Recognition of PTPN20 by a nanobody

The target is human tyrosine-protein phosphatase non-receptor type 20 (PTPN20).

Target sequence: IMQEFMALELKNLPGEFNSGNQPSNREKNRYRDILPYDSTRVPLGKSKDYINASYIRIVNCGEEYFYIATQGPLLSTIDDFWQMVLENNSNVIAMITREIEGGIIKCYHYWPISLKKPLELKHFRVFLENYQILQYFIIRMFQVVEKSTGTSHSVKQLQFTKWPDHGTPASADSFIKYIRYARKSHLTGPMVVHCSAGIGRTGVFLCVDVVFCAIVKNCSFNIMDIVAQMREQRSGMVQTKEQYHFCYDIVLEV

Starting nanobody, numbered sequentially along the chain: EVQLVESGGGVVQPGGSLRLSCAASGFIVREYELYWYRQAAGIERELIASITSGGSTNYADSVKGRFTISRDNSENTMYLQMNSLRAEDTGLYYCVKGYRSYYDERYHLDHWGQGTLVTVSS

Predicted structure:
């Protein structure tokens, strides 16, 4: 496990971060040093405007699993986030963070606060239709209306609330249930997955989701290969050796 | 473009109070860690107070209990309330915007205002 992680860390990947580094886009990044590759970034609209988000395609046993890995939205990027979700026809958002951890904002509250008042955005109106608070995560059902067309989209957000401030969960059980529920909820488009930076917890989610799908299909899988594929498409996916080890720990519990 | 404009400096007697303001443009103050630095003549710039994006505050020992950093997200403005002022509080006060680096886990200073002068004299 240690040698595998070291090999992943030493691999030189040819990729550029020009769009995220442009002065006009600098303030759209939660962390200045966590940027999408130009080749895999998610464009917004016809002008291919910038958001800190990456397309991730993972191939295992001839199956392709499609995700958007992104940072936790900033107040200034909420409109862009919902535009991305709608333009890609995604029906699932997996949020693997609390809004504030250790006194630091990890992700802005980008959804409507109550059932009574929609979130009014520049181009969209977002309604909270219902929610359910479970032991390990919160399920929120949204109806998103594009103002110009009246077109309506259903989106399910799944917020995992049990990731500790430091390290990884002591027990994998709650995270396993969360991932399985997210996969069962998926209908259209890439699954949108984010934490704060969109690389650490997000990387663990993607890796484990692919492994679970492989197990269900009685297919082989290789965690090192899955993580290598992710890192070609968004730099630093599965950030730490502890997170990498946790991917193996989760597999052993299944 | 990022801009930080301080105001509210002036001359005040010992024991007096001042409120400094920092009007920000080109970014949203709620999203960043913000700082007040001070520089007395012939001395290095000194960190006086900070406020994180989540609202947590820190103060230099020399100003604890006398100074309060705050912000108004609706006005996109940061404040420093300075009470019980002393002669040693005299200096040029800077509003500073930081950014967070993920890998080195440190806050870095990004942009500085021009400063506003505070003079505490009898």
């Amino acid at each position: 496990i240690m040698q595998e992680f070291m090999a992943l860390e030493l691999k030189n990947l040819p990729g550029e971060f020009n769009s995220g580094n442009q002065p006009s886009n600098r303030e759209k990044n939660r962390y200045r040093d966590i940027l999408p590759y130009d080749s895999t970034r998610v464009p917004l609209g016809k002008s291919k405007d910038y958001i800190n988000a990456s397309y991730i395609r993972i191939v295992n046993c001839g199956e392709e699993y499609f995700y958007i890995a992104t940072q936790g939205p900033l107040l200034s990027t909420i409109d862009d986030f919902w535009q991305m979700v709608l333009e890609n026809n995604s029906n699932v958002i997996a949020m693997i963070t609390r809004e504030i951890e250790g006194g630091i904002i990890k992700c802005y509250h980008y959804w409507p606060i109550s059932l009574k008042k929609p979130l009014e955005l520049k181009h969209f109106r977002v309604f909270l239709e219902n929610y359910q608070i479970l032991q390990y995560f919160i399920i929120r059902m949204f109806q998103v209306v594009e103002k110009s067309t009246g077109t309506s989209h259903s989106v399910k957000q799944l917020q995992f609330t049990k990731w500790p401030d430091h390290g990884t969960p002591a027990s994998a059980d709650s995270f396993i249930k969360y991932i399985r529920y997210a996969r069962k909820s998926h209908l259209t488009g890439p699954m949108v997955v984010h934490c704060s930076a969109g690389i650490g917890r997000t990387g663990v989610f993607l890796c484990v989701d692919v492994v679970f799908c492989a197990i269900v299909k009685n297919c082989s899988f290789n965690i090192m290969d899955i993580v290598a594929q992710m890192r070609e498409q968004r730099s630093g996916m599965v950030q730490t050796k502890e997170q990498y080890h946790f991917c193996y720990d989760i597999v052993l519990e299944v | 473009e990022v801009q930080l404009v301080e105001s509210g400096g002036g001359v005040v007697q010992p024991g007096g109070s001042l409120r400094l303001s920092c009007a920000a443009s080109g970014f949203i103050v709620r999203e960043y860690e913000l700082y007040w630095y001070r520089q007395a003549a012939g001395i290095e710039r000194e960190l006086i107070a900070s406020i994180t994006s989540g609202g947590s505050t820190n103060y230099a020992d020399s100003v604890k209990g006398r100074f309060t950093i705050s912000r108004d997200n609706s006005e996109n403005t940061m404040y420093l309330q300075m009470n019980s002022l002393r002669a040693e509080d005299t200096g040029l006060y800077y509003c500073v915007k930081g950014y967070r680096s993920y890998y080195d886990e440190r806050y870095h200073l990004d942009h500085w205002g021009q400063g506003t002068l505070v003079t505490v004299s009898s």

All structures and outcomes here are computed predictions of the binding interface, not measurements.

The first mutant changes Ile28 to Leu and Glu31 to Tyr in CDR1, and Gly54 to Trp in CDR2. Predicted binding is reduced, and the starting nanobody remains the template. In that template, Glu31 rests against target Leu74 and Leu75 and hydrogen bonds to Leu75 and Ser76, while Ile28 lies on the same loop. Tyrosine may be unable to replace those bonds, but the mutant cannot be placed reliably on the target, so the cause is uncertain.

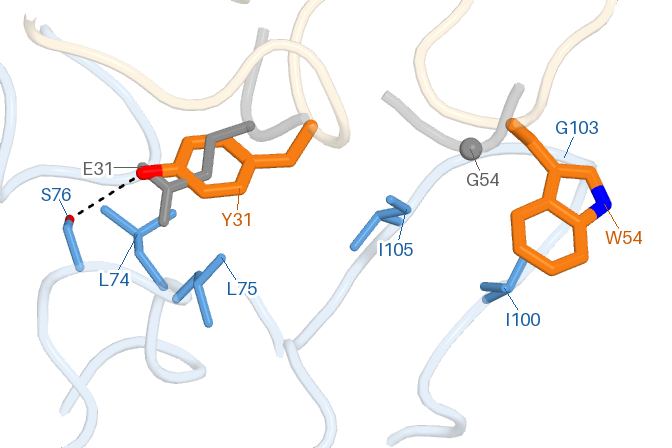
Glu31 to Tyr and Gly54 to Trp, with old side chains in gray, new ones in orange, and target residues including Leu75, Ser76 and Ile105 in blue. These views use one predicted model apiece and draw its polar contacts as dashes; a bond that most other predictions lack is treated as absent in the text.

Changing Ile28 to Thr and Ser53 to Tyr leaves predicted binding essentially unchanged, and neither mutation is kept. In CDR2, the tyrosine preserves the contact with target Ile105 and adds a hydrogen bond to target Arg30. However, binder Thr52 loses its bond to the backbone of target Gly103, and the smaller Thr28 retains target Leu75 but not Ser76. The gains and losses may cancel.

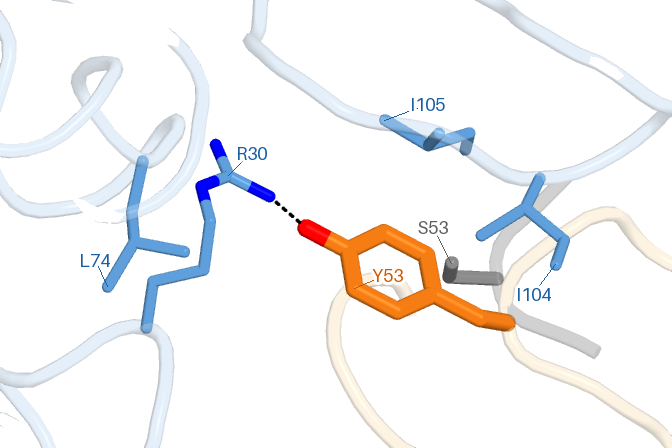
Ser53 to Tyr, with target Arg30, Leu74, Ile104 and Ile105.

A mutant combining Ile28 to Thr and Arg30 to Leu in CDR1 with Tyr99 to Trp and Tyr107 to Trp in CDR3 is expected to be a stronger binder, and becomes the template. Leu30 takes over the contact with target Tyr108, and Trp99 keeps an aromatic ring against target Arg32. Thr28 only grazes the loop that isoleucine covered, and Trp107 gives up a marginal contact with target Ile104. With no new partner gained, the contacts do not explain the improvement.

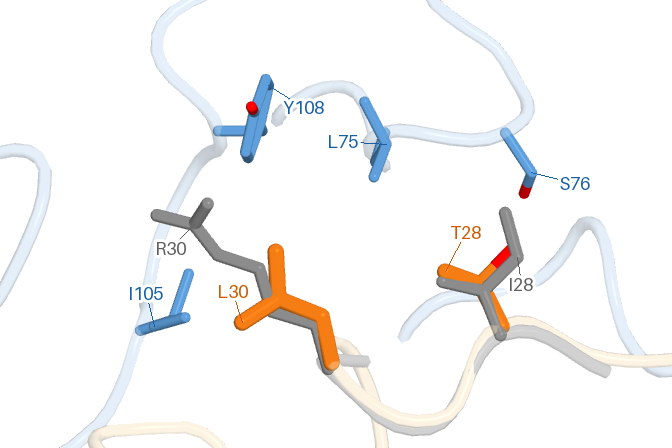
Arg30 to Leu and Ile28 to Thr, with target Leu75, Ser76, Ile105 and Tyr108.

The next mutant carries Gly26 to Ser, Phe27 to Lys and Thr28 to Ile in CDR1, plus Arg100 to Ser in CDR3. It comes out behind in the prediction and is dropped. Ser100 still lies against target Tyr31 and keeps the backbone hydrogen bond to target Arg32. CDR1 changes more: Phe27 rested on target Glu27, whereas Lys27 meets target Leu75 and Ile28 reaches Glu27 instead. Binder Val2, Leu30 and Glu31 all lose packing, which may outweigh gains such as a salt bridge from Glu31 to target Arg30.

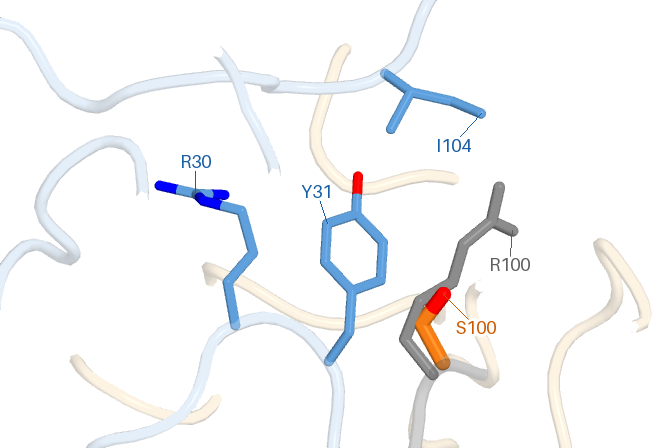
Arg100 to Ser, with target Arg30, Tyr31 and Ile104.

With Glu31 to Tyr, Lys97 to His and Tyr102 to Ile, predicted binding is far weaker, and the template stands. All three mutations remove well-connected side chains. Besides the hydrogen bonds of Glu31, the template has a salt bridge from CDR3 Lys97 to target Glu27, which a mostly neutral histidine would replace poorly. Its Tyr102 nestles among target Tyr31, Ile34, Ala197, Ile199 and Gln239 and hydrogen bonds to that glutamine; isoleucine offers neither ring nor hydroxyl. The mutant gives no dependable model of the complex, and the three effects cannot be separated.

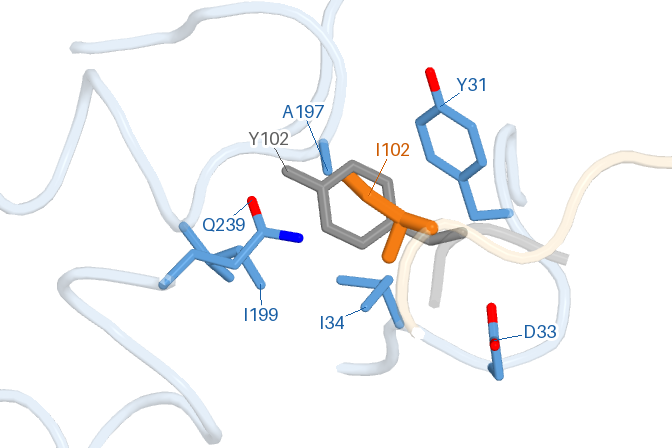
Tyr102 to Ile, with target Tyr31, Asp33, Ile34, Ala197, Ile199 and Gln239.

Ser53 to Asp, Gly54 to Ser and Asn58 to Tyr in CDR2 are next combined with Trp99 to Tyr. Predicted binding is greatly improved, making this the new template. Positions 53 and 54, which only brushed the target, now both settle against its Ile105. Tyr99 lies on target Arg32 as tryptophan did, and position 58 stays off the interface. Elsewhere, binder Arg100 gains a hydrogen bond to the Ile105 backbone, and binder Tyr32 and Lys97 close in on target Glu27, although Tyr32 loses a hydrogen bond there and Leu30 loosens from target Tyr108. A closer fit around Ile105 is a plausible cause, but no single mutation can be credited.

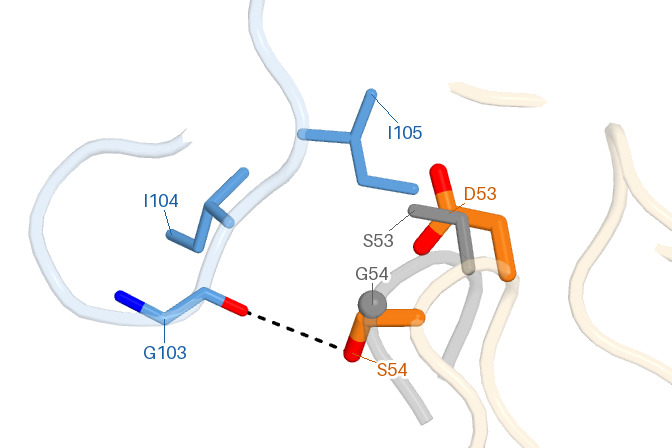
Gly54 to Ser and Ser53 to Asp, with target Gly103, Ile104 and Ile105.

The pair Val29 to Phe and Tyr58 to Asn scores far below the template and is discarded. Neither position holds a lasting contact with the target, before or after. Yet binder Glu31 loses its hydrogen bonds to target Ser76 and its packing against Leu75, pairing with target Arg30 while binder Thr28 takes up the vacated partners. The bulky phenylalanine may reshape CDR1 from within.

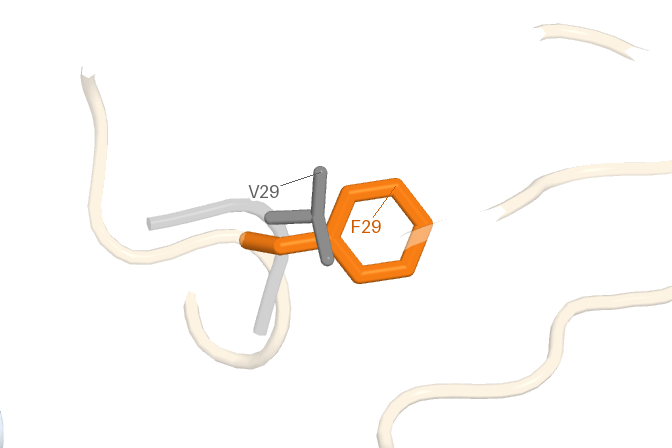
Val29 to Phe, with no target residue near enough to draw.

When Tyr58 to Asn comes with Val96 to Ala and Glu105 to Tyr in CDR3, predicted binding is weaker, and the template is retained. None of the old side chains engages the target, and of the new ones only Tyr105 does, by a hydrogen bond to Gln239. Binder Tyr32 gains a bond to target Glu27, but Lys97 loses its packing there, perhaps because its neighbor at 96 has shrunk. Added hydrogen bonds do not guarantee a gain.

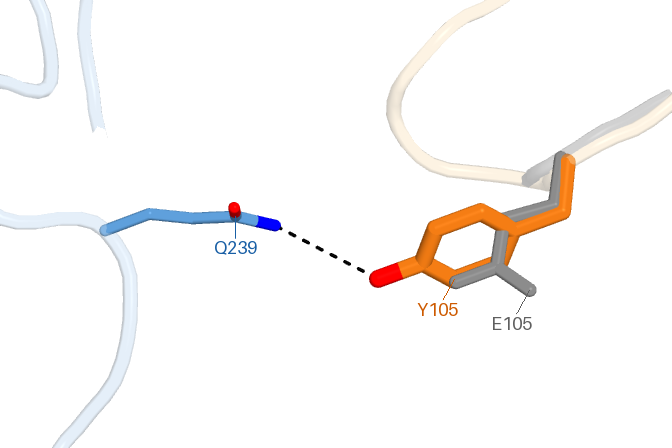
Glu105 to Tyr, with target Gln239.

Tyr58 to Asn together with Arg106 to Lys in CDR3 comes out ahead in the prediction and becomes the template. Neither site has a stable target contact in either form, and the only change elsewhere is that binder Tyr103 stops packing against target Asp33, so the contacts leave the gain unexplained. Because Asn58 is tolerated here, the two preceding losses more likely arose from the mutations accompanying it.

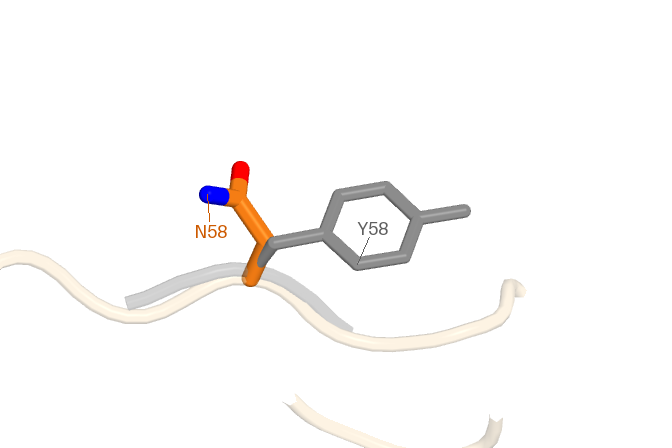
Tyr58 to Asn, with no target residue within drawing range.

Predicted binding is about unchanged by the CDR1 mutations Thr28 to Ile, Leu30 to Arg and Glu33 to His, which are not adopted. Ile28 turns a glancing contact with target Leu75 and Ser76 into fuller packing, and Arg30 does the same at target Tyr108. Position 33 remains uninvolved. Binder Phe27 meanwhile leaves target Glu27, possibly offsetting the gains.

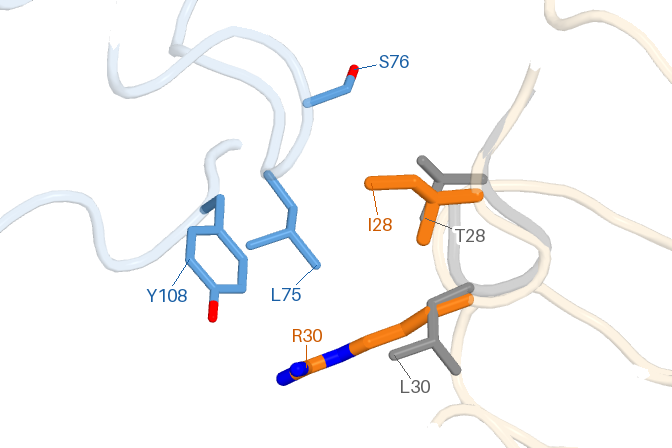
Thr28 to Ile and Leu30 to Arg, with target Leu75, Ser76 and Tyr108.

A mutant with Val96 to Ala, Lys97 to Arg and Lys106 to Arg is expected to be a much weaker binder, and is set aside. Of these sites, only 97 meets the target. Arginine keeps the salt bridge to target Glu27 but not the packing of lysine, and binder Tyr32 trades its packing and backbone bond at Glu27 for a bond to the side chain. This suggests that shape matters here as well as charge, though the other mutations may contribute.

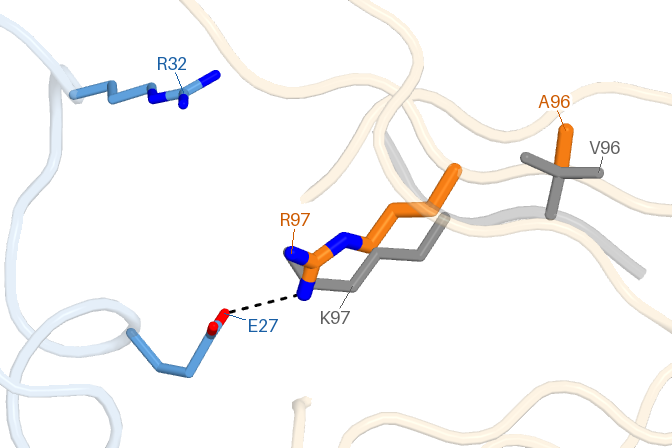
Lys97 to Arg and Val96 to Ala, with target Glu27 and Arg32.

Thr28 to Ile with His111 to Val scores about level with the template, which stays. Position 111 in CDR3 makes no persistent contact as either residue. Ile28 again covers target Leu75 and Ser76, and binder Glu31 reaches target Tyr108, but binder Phe27 again parts from target Glu27, in what looks like an even exchange.

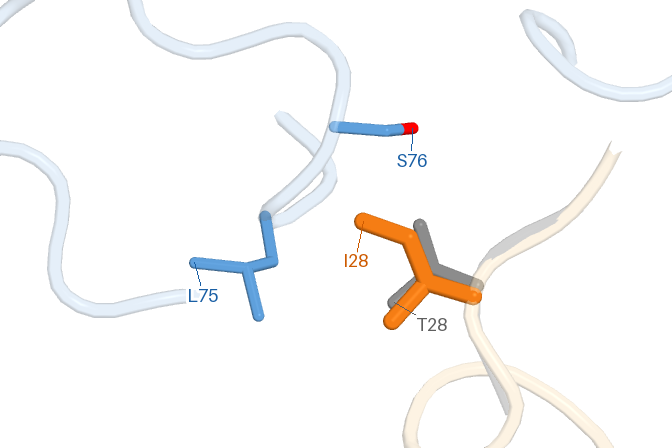
Thr28 to Ile, with target Leu75 and Ser76.

After Ser56 to Tyr in CDR2 and Lys106 to Arg, predicted binding is slightly reduced, and neither is carried forward. Unlike serine, the tyrosine reaches target Gly103, but only just, while position 106 stays out of contact. The small loss would fit a mild preference for lysine at 106, although the contacts offer no reason for one.

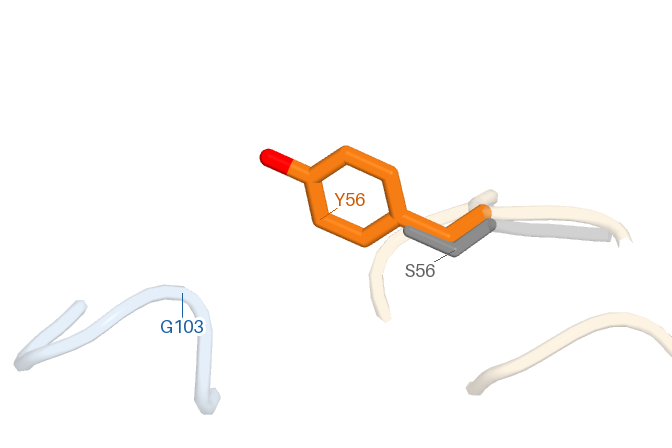
Ser56 to Tyr, with target Gly103.

On their own, Thr28 to Ile and Leu30 to Arg leave predicted binding much the same, and the template is kept. Fuller packing against target Leu75, Ser76 and Tyr108 once more accompanies loss of the contact between binder Phe27 and target Glu27. The match with the earlier mutant that also carried Glu33 to His implies that the histidine had little effect.

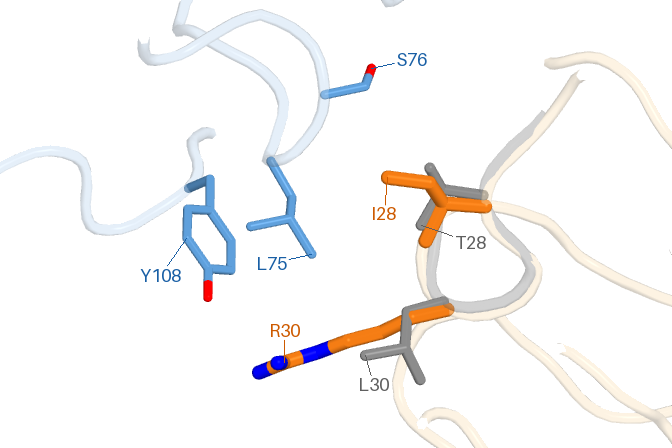
Thr28 to Ile and Leu30 to Arg, shown with target Leu75, Ser76 and Tyr108.

The best design is therefore the template reached by Tyr58 to Asn and Arg106 to Lys. Its net differences from the start are Ile28 to Thr, Arg30 to Leu, Ser53 to Asp, Gly54 to Ser, Arg106 to Lys and Tyr107 to Trp. Its predicted binding is far stronger than that of the starting nanobody, and its interface is modelled with confidence.

Final sequence: EVQLVESGGGVVQPGGSLRLSCAASGFTVLEYELYWYRQAAGIERELIASITDSGSTNYADSVKGRFTISRDNSENTMYLQMNSLRAEDTGLYYCVKGYRSYYDEKWHLDHWGQGTLVTVSS

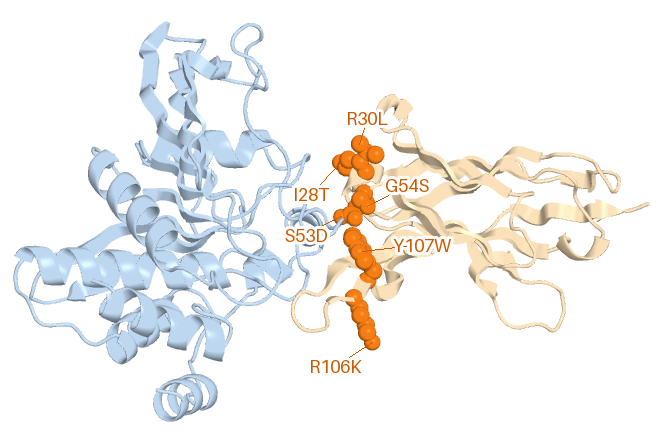
The final complex, with the target in pale blue, the binder in pale orange and the side chains that differ from the start as orange spheres.

Against PTPN20, the predictions favor an interface built around CDR3. Tyr102 supplies a ring and a hydroxyl to the largely hydrophobic site beside target Gln239, and binder residues 100 to 103 hydrogen bond along target Arg32 and Asp33, mostly through their backbone. Target Arg32 is also met by an aromatic residue at 99 and the acid of Asp110, and target Glu27 by binder Lys97 and Tyr32. In CDR1, the favored designs keep Glu31 bonded to target Leu75 and Ser76. In CDR2, the best have small polar residues, Asp53 and Ser54, against target Ile105.

Binder positions 28 and 30 tolerate some variety, and fuller packing there brings no predicted gain. The predictions disfavor designs that replace Glu31, Lys97 or Tyr102, enlarge Val29 or shrink Val96, although each of these changes appears only alongside others.